Side-chain recognition between a nanobody and a DUF2383 domain-containing protein

The target, a DUF2383 domain-containing protein from Corynebacterium: MTDLKSTLTGANRDAVVSDMAAFIESSVSGLSGFTGMAIKGAVGAARKADQNVISKGVNRLLPEFADALDPHWRSYRENGAHSGFGDYLEEHHTEVTDSILAVADRNADSIDQPAVAKVYSSVRGKLTGIINDHLGGLGSVIEKHAA

The starting nanobody, 126 residues long: EVQLQASGGGLVQAGGSLRLSCAASGRISELSFMAWFRQAPGKEREFVTAISWSGDVTSYTDSVKGRFTISRDNAKNTVYLEMNSLKPEDTAVYYCATVSLGTLLLSDDLTDPEYWGQGTQVTVSS

The site is largely helical and draws on two stretches of the target, Phe34 to Lys48 and Gln113 to Lys126. Small alanines and glycines lie among larger hydrophobic residues and several lysines. The nanobody meets this surface with all three of its binding loops, CDR1, CDR2 and CDR3. Residues are numbered sequentially along each chain, not by an antibody scheme. All structures and changes in binding described here are computed, not measured.

1. The first candidate is S54F/L106R. In the starting design, Ser54 of CDR2 only grazes target Lys48, and Leu106 of CDR3 has no steady contact. The candidate is predicted to bind far better and becomes the current lead. Phe54 lies against target Ala45 and Lys48, while Arg106 has no steady partner in this model. The ring probably helps by covering the alanine and the lysine's hydrocarbon stem, though the two replacements are not separated here.

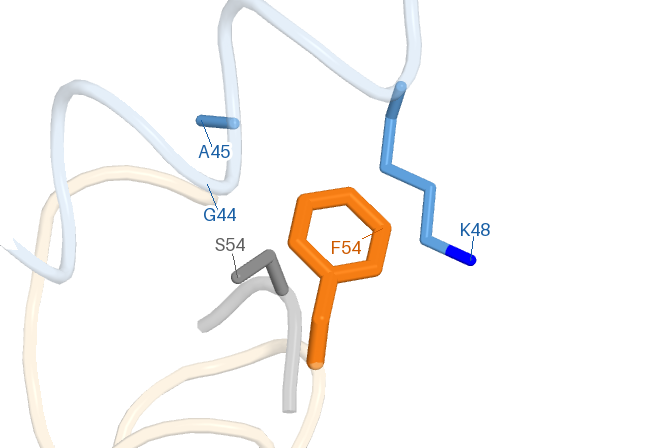
S54F beside target Gly44, Ala45 and Lys48, with the old side chain gray, the new one orange and target residues blue. Dashes in these pictures mark polar contacts in a single prediction; the text goes by what most predictions agree on, which may be fewer bonds.

2. F54Q/V57T alters two CDR2 residues: Phe54, which covers target Ala45 and Lys48, and Val57, which rests on target Lys40. Predicted binding is worse than the current lead's. Gln54 keeps both neighbors, Thr57 touches target Met37 as well as Lys40, and binder Phe33 gains target Ala38. Both new side chains are more polar, so they may be poorer partners for these surfaces despite the added contacts.

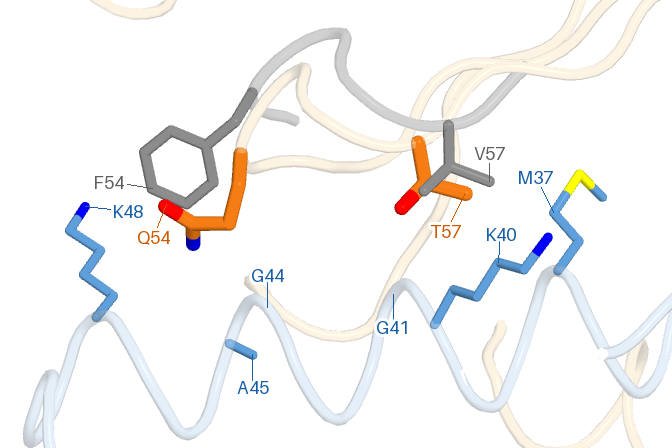
F54Q/V57T with target Met37, Lys40, Ala45 and Lys48.

3. L31Y replaces a CDR1 leucine that only brushes target Ala42, Ala45 and Val119. The candidate is predicted to bind about as well as the current lead, which stays. Tyr31 sits firmly against all three and reaches target Ala115. There is evidently room for a ring, but the contacts do not explain why it brings no gain.

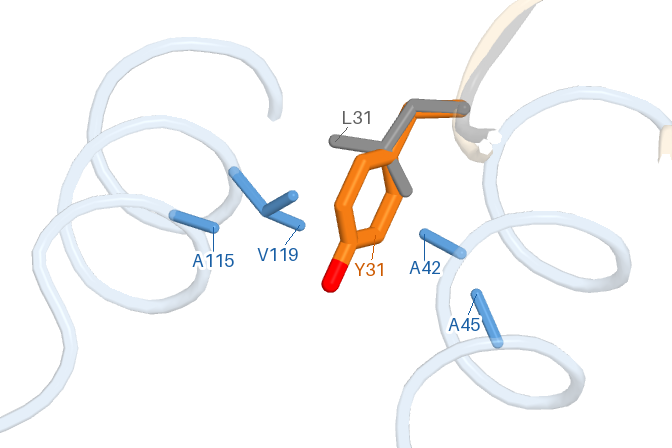
L31Y among target Ala42, Ala45, Ala115 and Val119.

4. F54G removes the ring that lies over target Ala45 and Lys48. This candidate is predicted to bind worse. Gly54 hardly reaches Lys48, and a new salt bridge from binder Glu30 to that lysine does not make up the difference. As a lone replacement, it supports the value of the ring, although glycine may also loosen the loop.

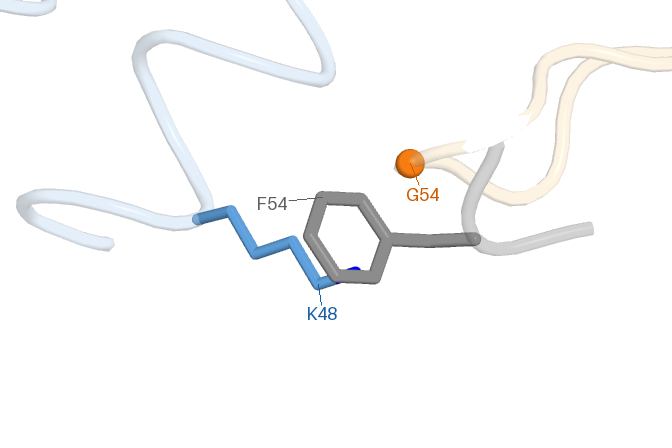
F54G near target Lys48, with the old binder laid onto the new pose.

5. A50W/D56Y enlarges two CDR2 residues. Ala50 is in contact with target Met37, and Asp56 skims target Gly44. The prediction is for far worse binding, and the candidate cannot be placed reliably on the target. Tryptophan may be too large for the space beside Met37, but Tyr56 could also be responsible.

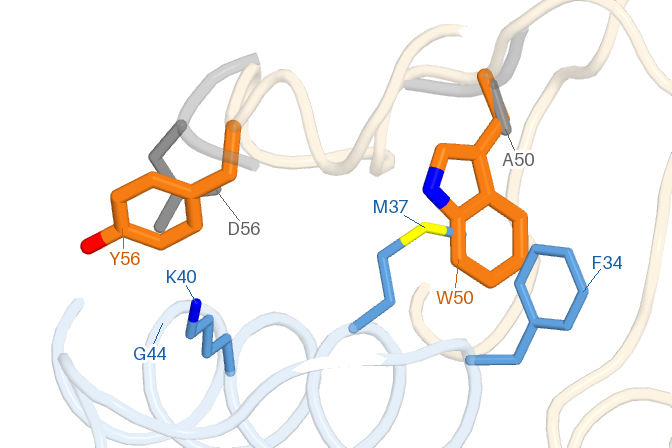
A50W/D56Y laid onto the earlier design's pose, with target Phe34, Met37, Lys40 and Gly44.

6. In F33M/L101Y, the residues replaced are Phe33 of CDR1, which rests on target Met37 and Gly41, and Leu101 of CDR3, which meets target Ala38 and Ser122. Predicted binding is essentially unchanged, and the current lead stands. Met33 keeps only Met37, while Tyr101 covers Ala38, Gly41 and Ala42. Target Met37 also gains binder Phe47 and loses binder Leu104. One ring may be compensating for the other over Gly41.

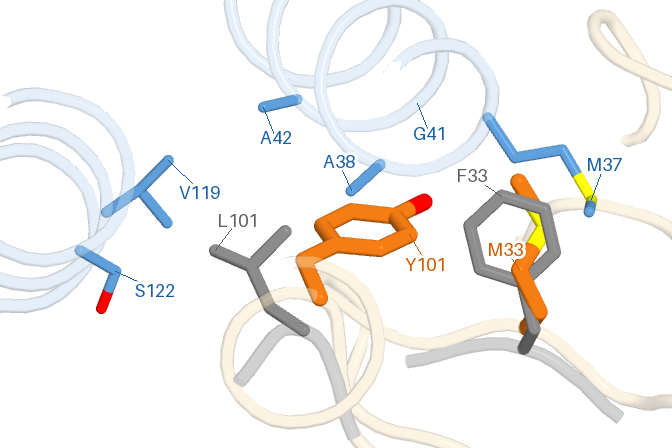
L101Y/F33M with target Met37, Ala38, Gly41, Ala42 and Ser122.

7. F54E/L105V changes the ring over target Ala45 and Lys48 together with Leu105 of CDR3. That leucine contacts target Thr35, Ala38 and Val123, and its backbone hydrogen-bonds to target Lys126. The pair is predicted to bind far worse. Glu54 forms a salt bridge with Lys48 but leaves Ala45. Val105 loses Ala38, touches Val123 and Lys126, and makes its backbone hydrogen bond to Thr35 instead. An exposed ion pair probably cannot repay the hydrophobic contact lost at the two positions.

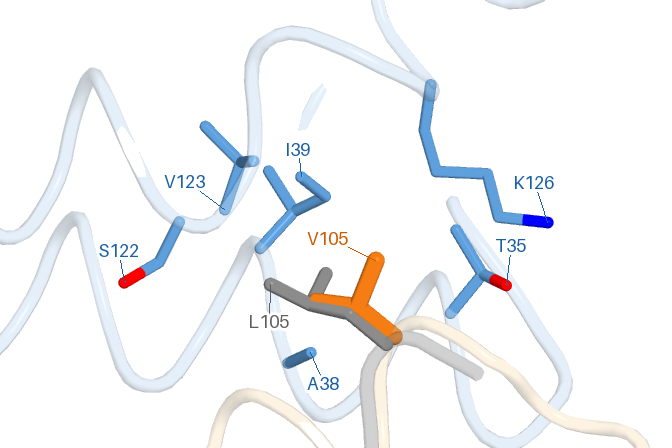
L105V with target Thr35, Ala38, Val123 and Lys126.

8. V57I adds one carbon to the CDR2 valine that rests on target Lys40. Binding is predicted to be worse. Ile57 still meets Lys40 and finds no new partner, while binder Leu104 loses target Met37. The extra bulk may shift the fit enough to disturb a contact made by another loop.

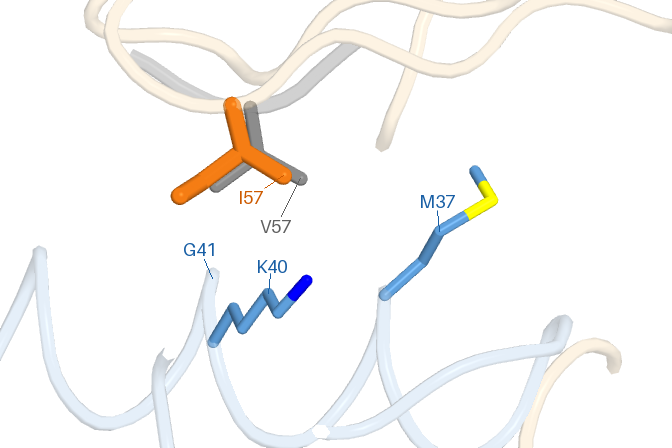
V57I beside target Met37, Lys40 and Gly41.

9. L31W/G102V replaces Leu31, with its light contacts to target Ala42, Ala45 and Val119, and Gly102 of CDR3, which has no steady partner. The candidate is predicted to bind better, and both replacements enter the current lead. Trp31 spans target Ala42, Ala45, Ala115 and Val116, bridging the two stretches of the site, and Val102 meets target Lys118. Either added nonpolar surface could account for the gain. Since tyrosine at 31 makes no predicted difference, a ring alone is apparently not enough.

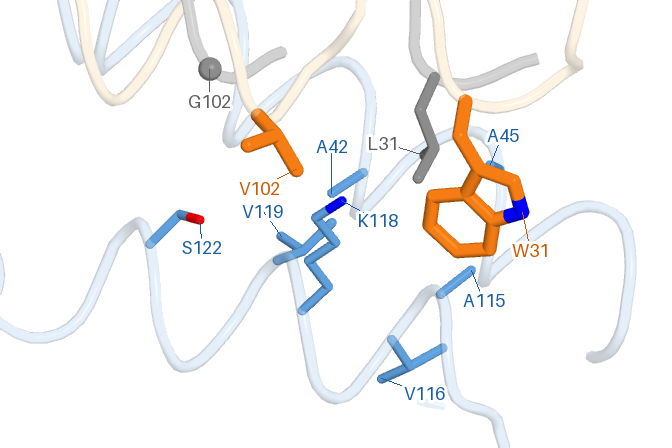
L31W/G102V with target Ala42, Ala45, Ala115, Val116 and Lys118.

10. L101A/S107T acts within CDR3, where Leu101 now lies against target Ala38 and Ala42, and Ser107 grazes target Phe34. Far worse binding is predicted. Ala101 scarcely reaches Ala38, and Thr107 has no steady contact. Gains elsewhere do not rescue it: binder Phe33 meets target Ala38, Leu105 meets target Ile39, and Asp108 hydrogen-bonds to target Thr35. A gap left at 101 is a likely cause, though the threonine may contribute.

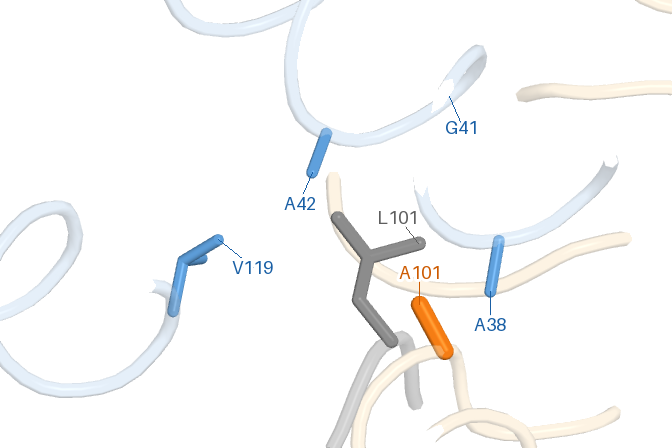
L101A facing target Ala38, Gly41, Ala42 and Val119.

11. F33L/L104Q replaces Phe33, on target Met37 and Gly41, and Leu104 of CDR3, on target Phe34, Met37 and Ala38. This candidate is predicted to bind worse than the current lead. Leu33 loses Gly41, and Gln104 loses Met37. Nearby, binder Leu101 loses target Ala42, Leu105 trades target Thr35 for Ile39, and the Ser107 backbone bonds to Thr35. Losing the flat ring and placing an amide on a hydrophobic patch are both plausible costs.

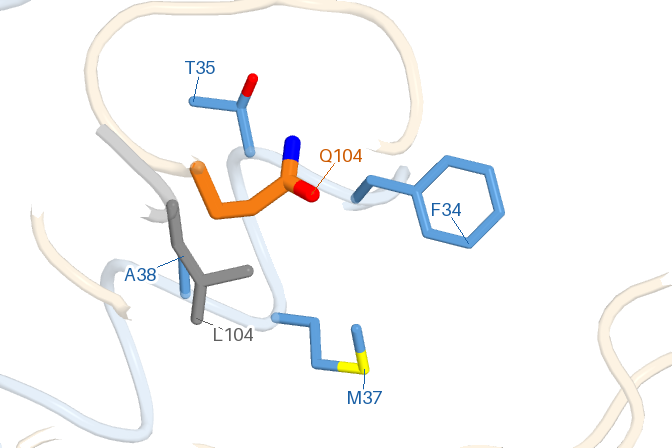
L104Q with target Phe34, Thr35, Met37 and Ala38.

12. L104I/D108G changes the same leucine, on target Phe34, Met37 and Ala38, along with Asp108 of CDR3, which lightly touches target Phe34 and Lys126. Predicted binding is better, making this the current lead. Ile104 keeps Phe34 and Ala38, and binder Leu110 takes up Met37. Gly108 only skims target Phe34 and Thr35, and binder Leu105 loses Thr35. The branched isoleucine or the flexible glycine may let the loop settle more comfortably, but their shares are unknown.

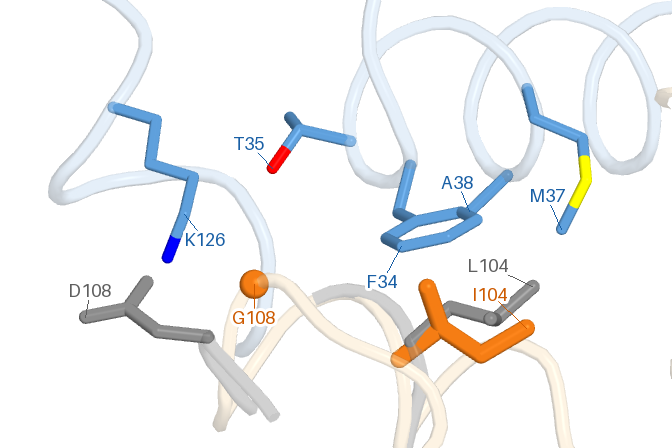
L104I/D108G with target Phe34, Thr35, Met37, Ala38 and Lys126.

13. W31L/F54E removes two rings. Trp31 by now contacts target Ala42, Ala45, Ala46, Ala115, Val116 and Val119, while Phe54 covers target Ala45 and Lys48. The candidate is predicted to bind worse. Leu31 just brushes Val119, Glu54 again pairs with Lys48, and binder Val102 loses Val119. Binder Phe33, Val57 and Leu105 gain target Ala38, Met37 and Ile39, respectively. These additions probably cannot offset uncovering the alanine-rich patch around Ala45.

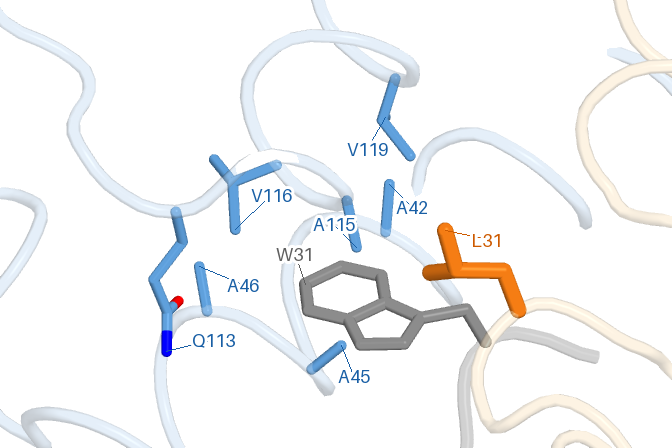
W31L with target Ala42, Ala45, Ala46, Ala115, Val116 and Val119.

14. I104L/L105F alters neighbors in CDR3. Ile104 touches target Phe34 and Ala38, while Leu105 touches target Ala38, Ser122 and Val123 and bonds through its backbone to target Lys126. The result is worse predicted binding. Leu104 exchanges Phe34 for Met37. Phe105 adds target Ile39 but lacks the hydrogen bond, and binder Trp31 loses target Ala115. The larger ring may displace the loop, although the return to leucine at 104 could also matter.

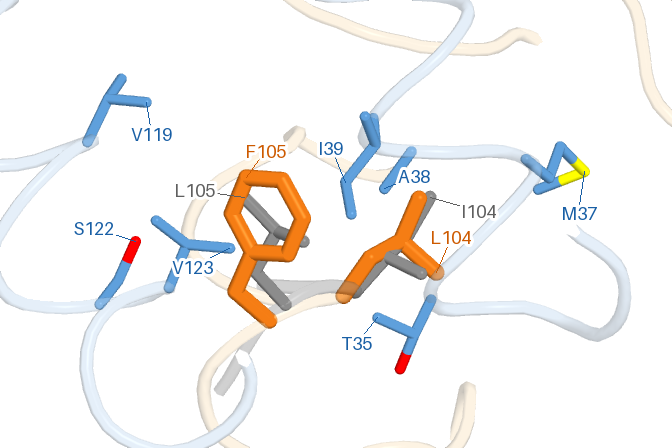
L105F/I104L with target Met37, Ala38, Ile39, Ser122 and Val123.

15. L101V shortens the CDR3 leucine that contacts target Ala38 and Ala42. The candidate is predicted to bind better and takes over as the current lead. Val101 keeps only Ala38, which binder Phe33 now also reaches. Valine may let its neighbors sit closer while still filling space that alanine would leave empty. The new Phe33 contact cannot be the whole explanation, since it also appears in candidates predicted to bind worse.

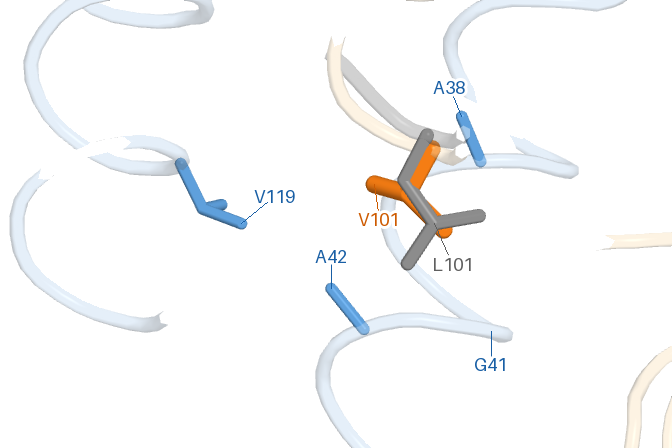
L101V facing target Ala38, Gly41, Ala42 and Val119.

16. F54W enlarges the CDR2 ring over target Ala45 and Lys48. Predicted binding stays about level, so Phe54 is retained. Trp54 touches the same two residues, which suggests that phenylalanine already covers the useful surface.

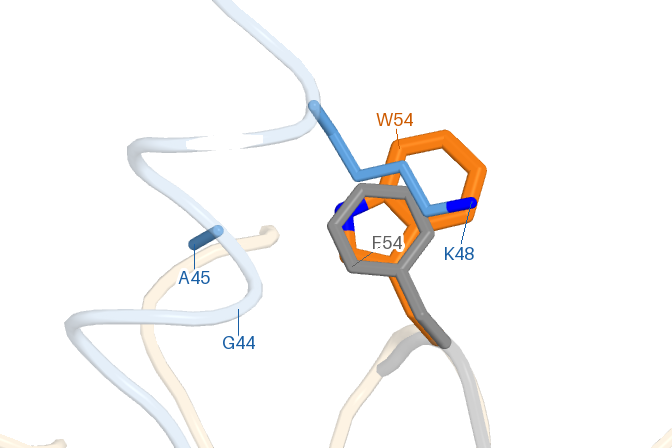
F54W beside target Gly44, Ala45 and Lys48.

17. F33D/R106N replaces Phe33, which rests on target Met37, Ala38 and Gly41, and Arg106, which now hydrogen-bonds to target Ser122. The candidate is predicted to bind far worse, and no trustworthy arrangement of the complex emerges. Burying a carboxylate against this nonpolar helix face would probably be costly, and the shorter asparagine may not reach Ser122. Either could contribute.

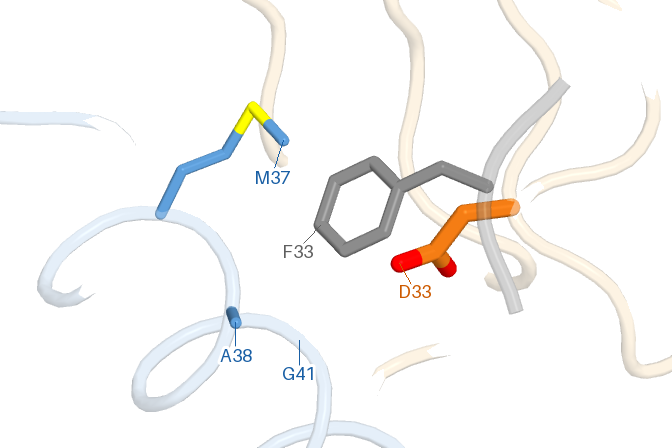
F33D laid onto the earlier design's pose, with target Met37, Ala38 and Gly41.

The best design overall is candidate 15, which carries L31W/S54F/L101V/G102V/L104I/L106R/D108G. It is predicted to bind far better than the starting nanobody, and its interface is modelled with confidence.

Its sequence: EVQLQASGGGLVQAGGSLRLSCAASGRISEWSFMAWFRQAPGKEREFVTAISWFGDVTSYTDSVKGRFTISRDNAKNTVYLEMNSLKPEDTAVYYCATVSVVTILRSGDLTDPEYWGQGTQVTVSS

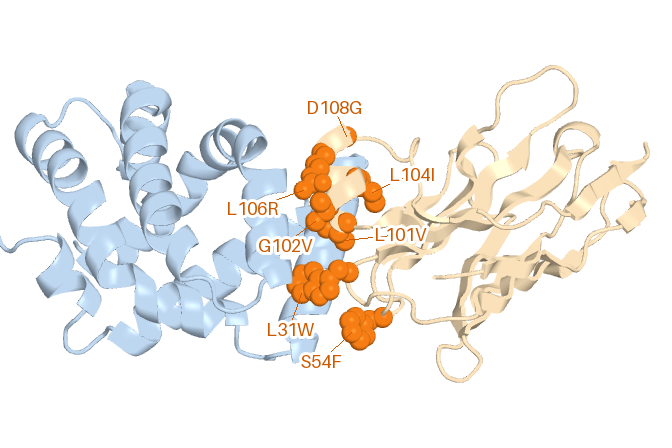
The whole final complex, with the target pale blue, the binder pale orange and side chains that differ from the start as orange spheres.

For this target, the predictions favor close hydrophobic cover of helical surfaces. Where the target offers small side chains, the preferred binder supplies rings: Trp31 across the patch from Ala42 to Ala46 and Ala115 to Val119, Phe33 over Met37, Ala38 and Gly41, and phenylalanine or tryptophan at 54 over Ala45 and the stem of Lys48.

In CDR3, the predictions favor aliphatic residues of moderate size. Val101 and Ile104 meet target Ala38, Val102 meets target Lys118 and Val119, and Leu105 lies against target Ala38, Ser122 and Val123. Binder Ile104, Leu110 and framework Phe47 surround target Phe34, while the compact Ala50, Val57 and Ser59 adjoin target Met37. Two hydrogen bonds complete the modelled fit, from the Leu105 backbone to target Lys126 and from Arg106 to target Ser122.

The predictions disfavor glycine at binder position 54 and isoleucine at 57. On the less certain evidence of paired replacements, they also disfavor polar or acidic side chains at 33, 54 and 104, alanine at 101, added bulk at 50 and 56, and valine or phenylalanine at 105. The target's lysines should not be read as a call for acids, since every candidate that gains a salt bridge to Lys48 gives up the ring at 54 and is predicted to bind worse.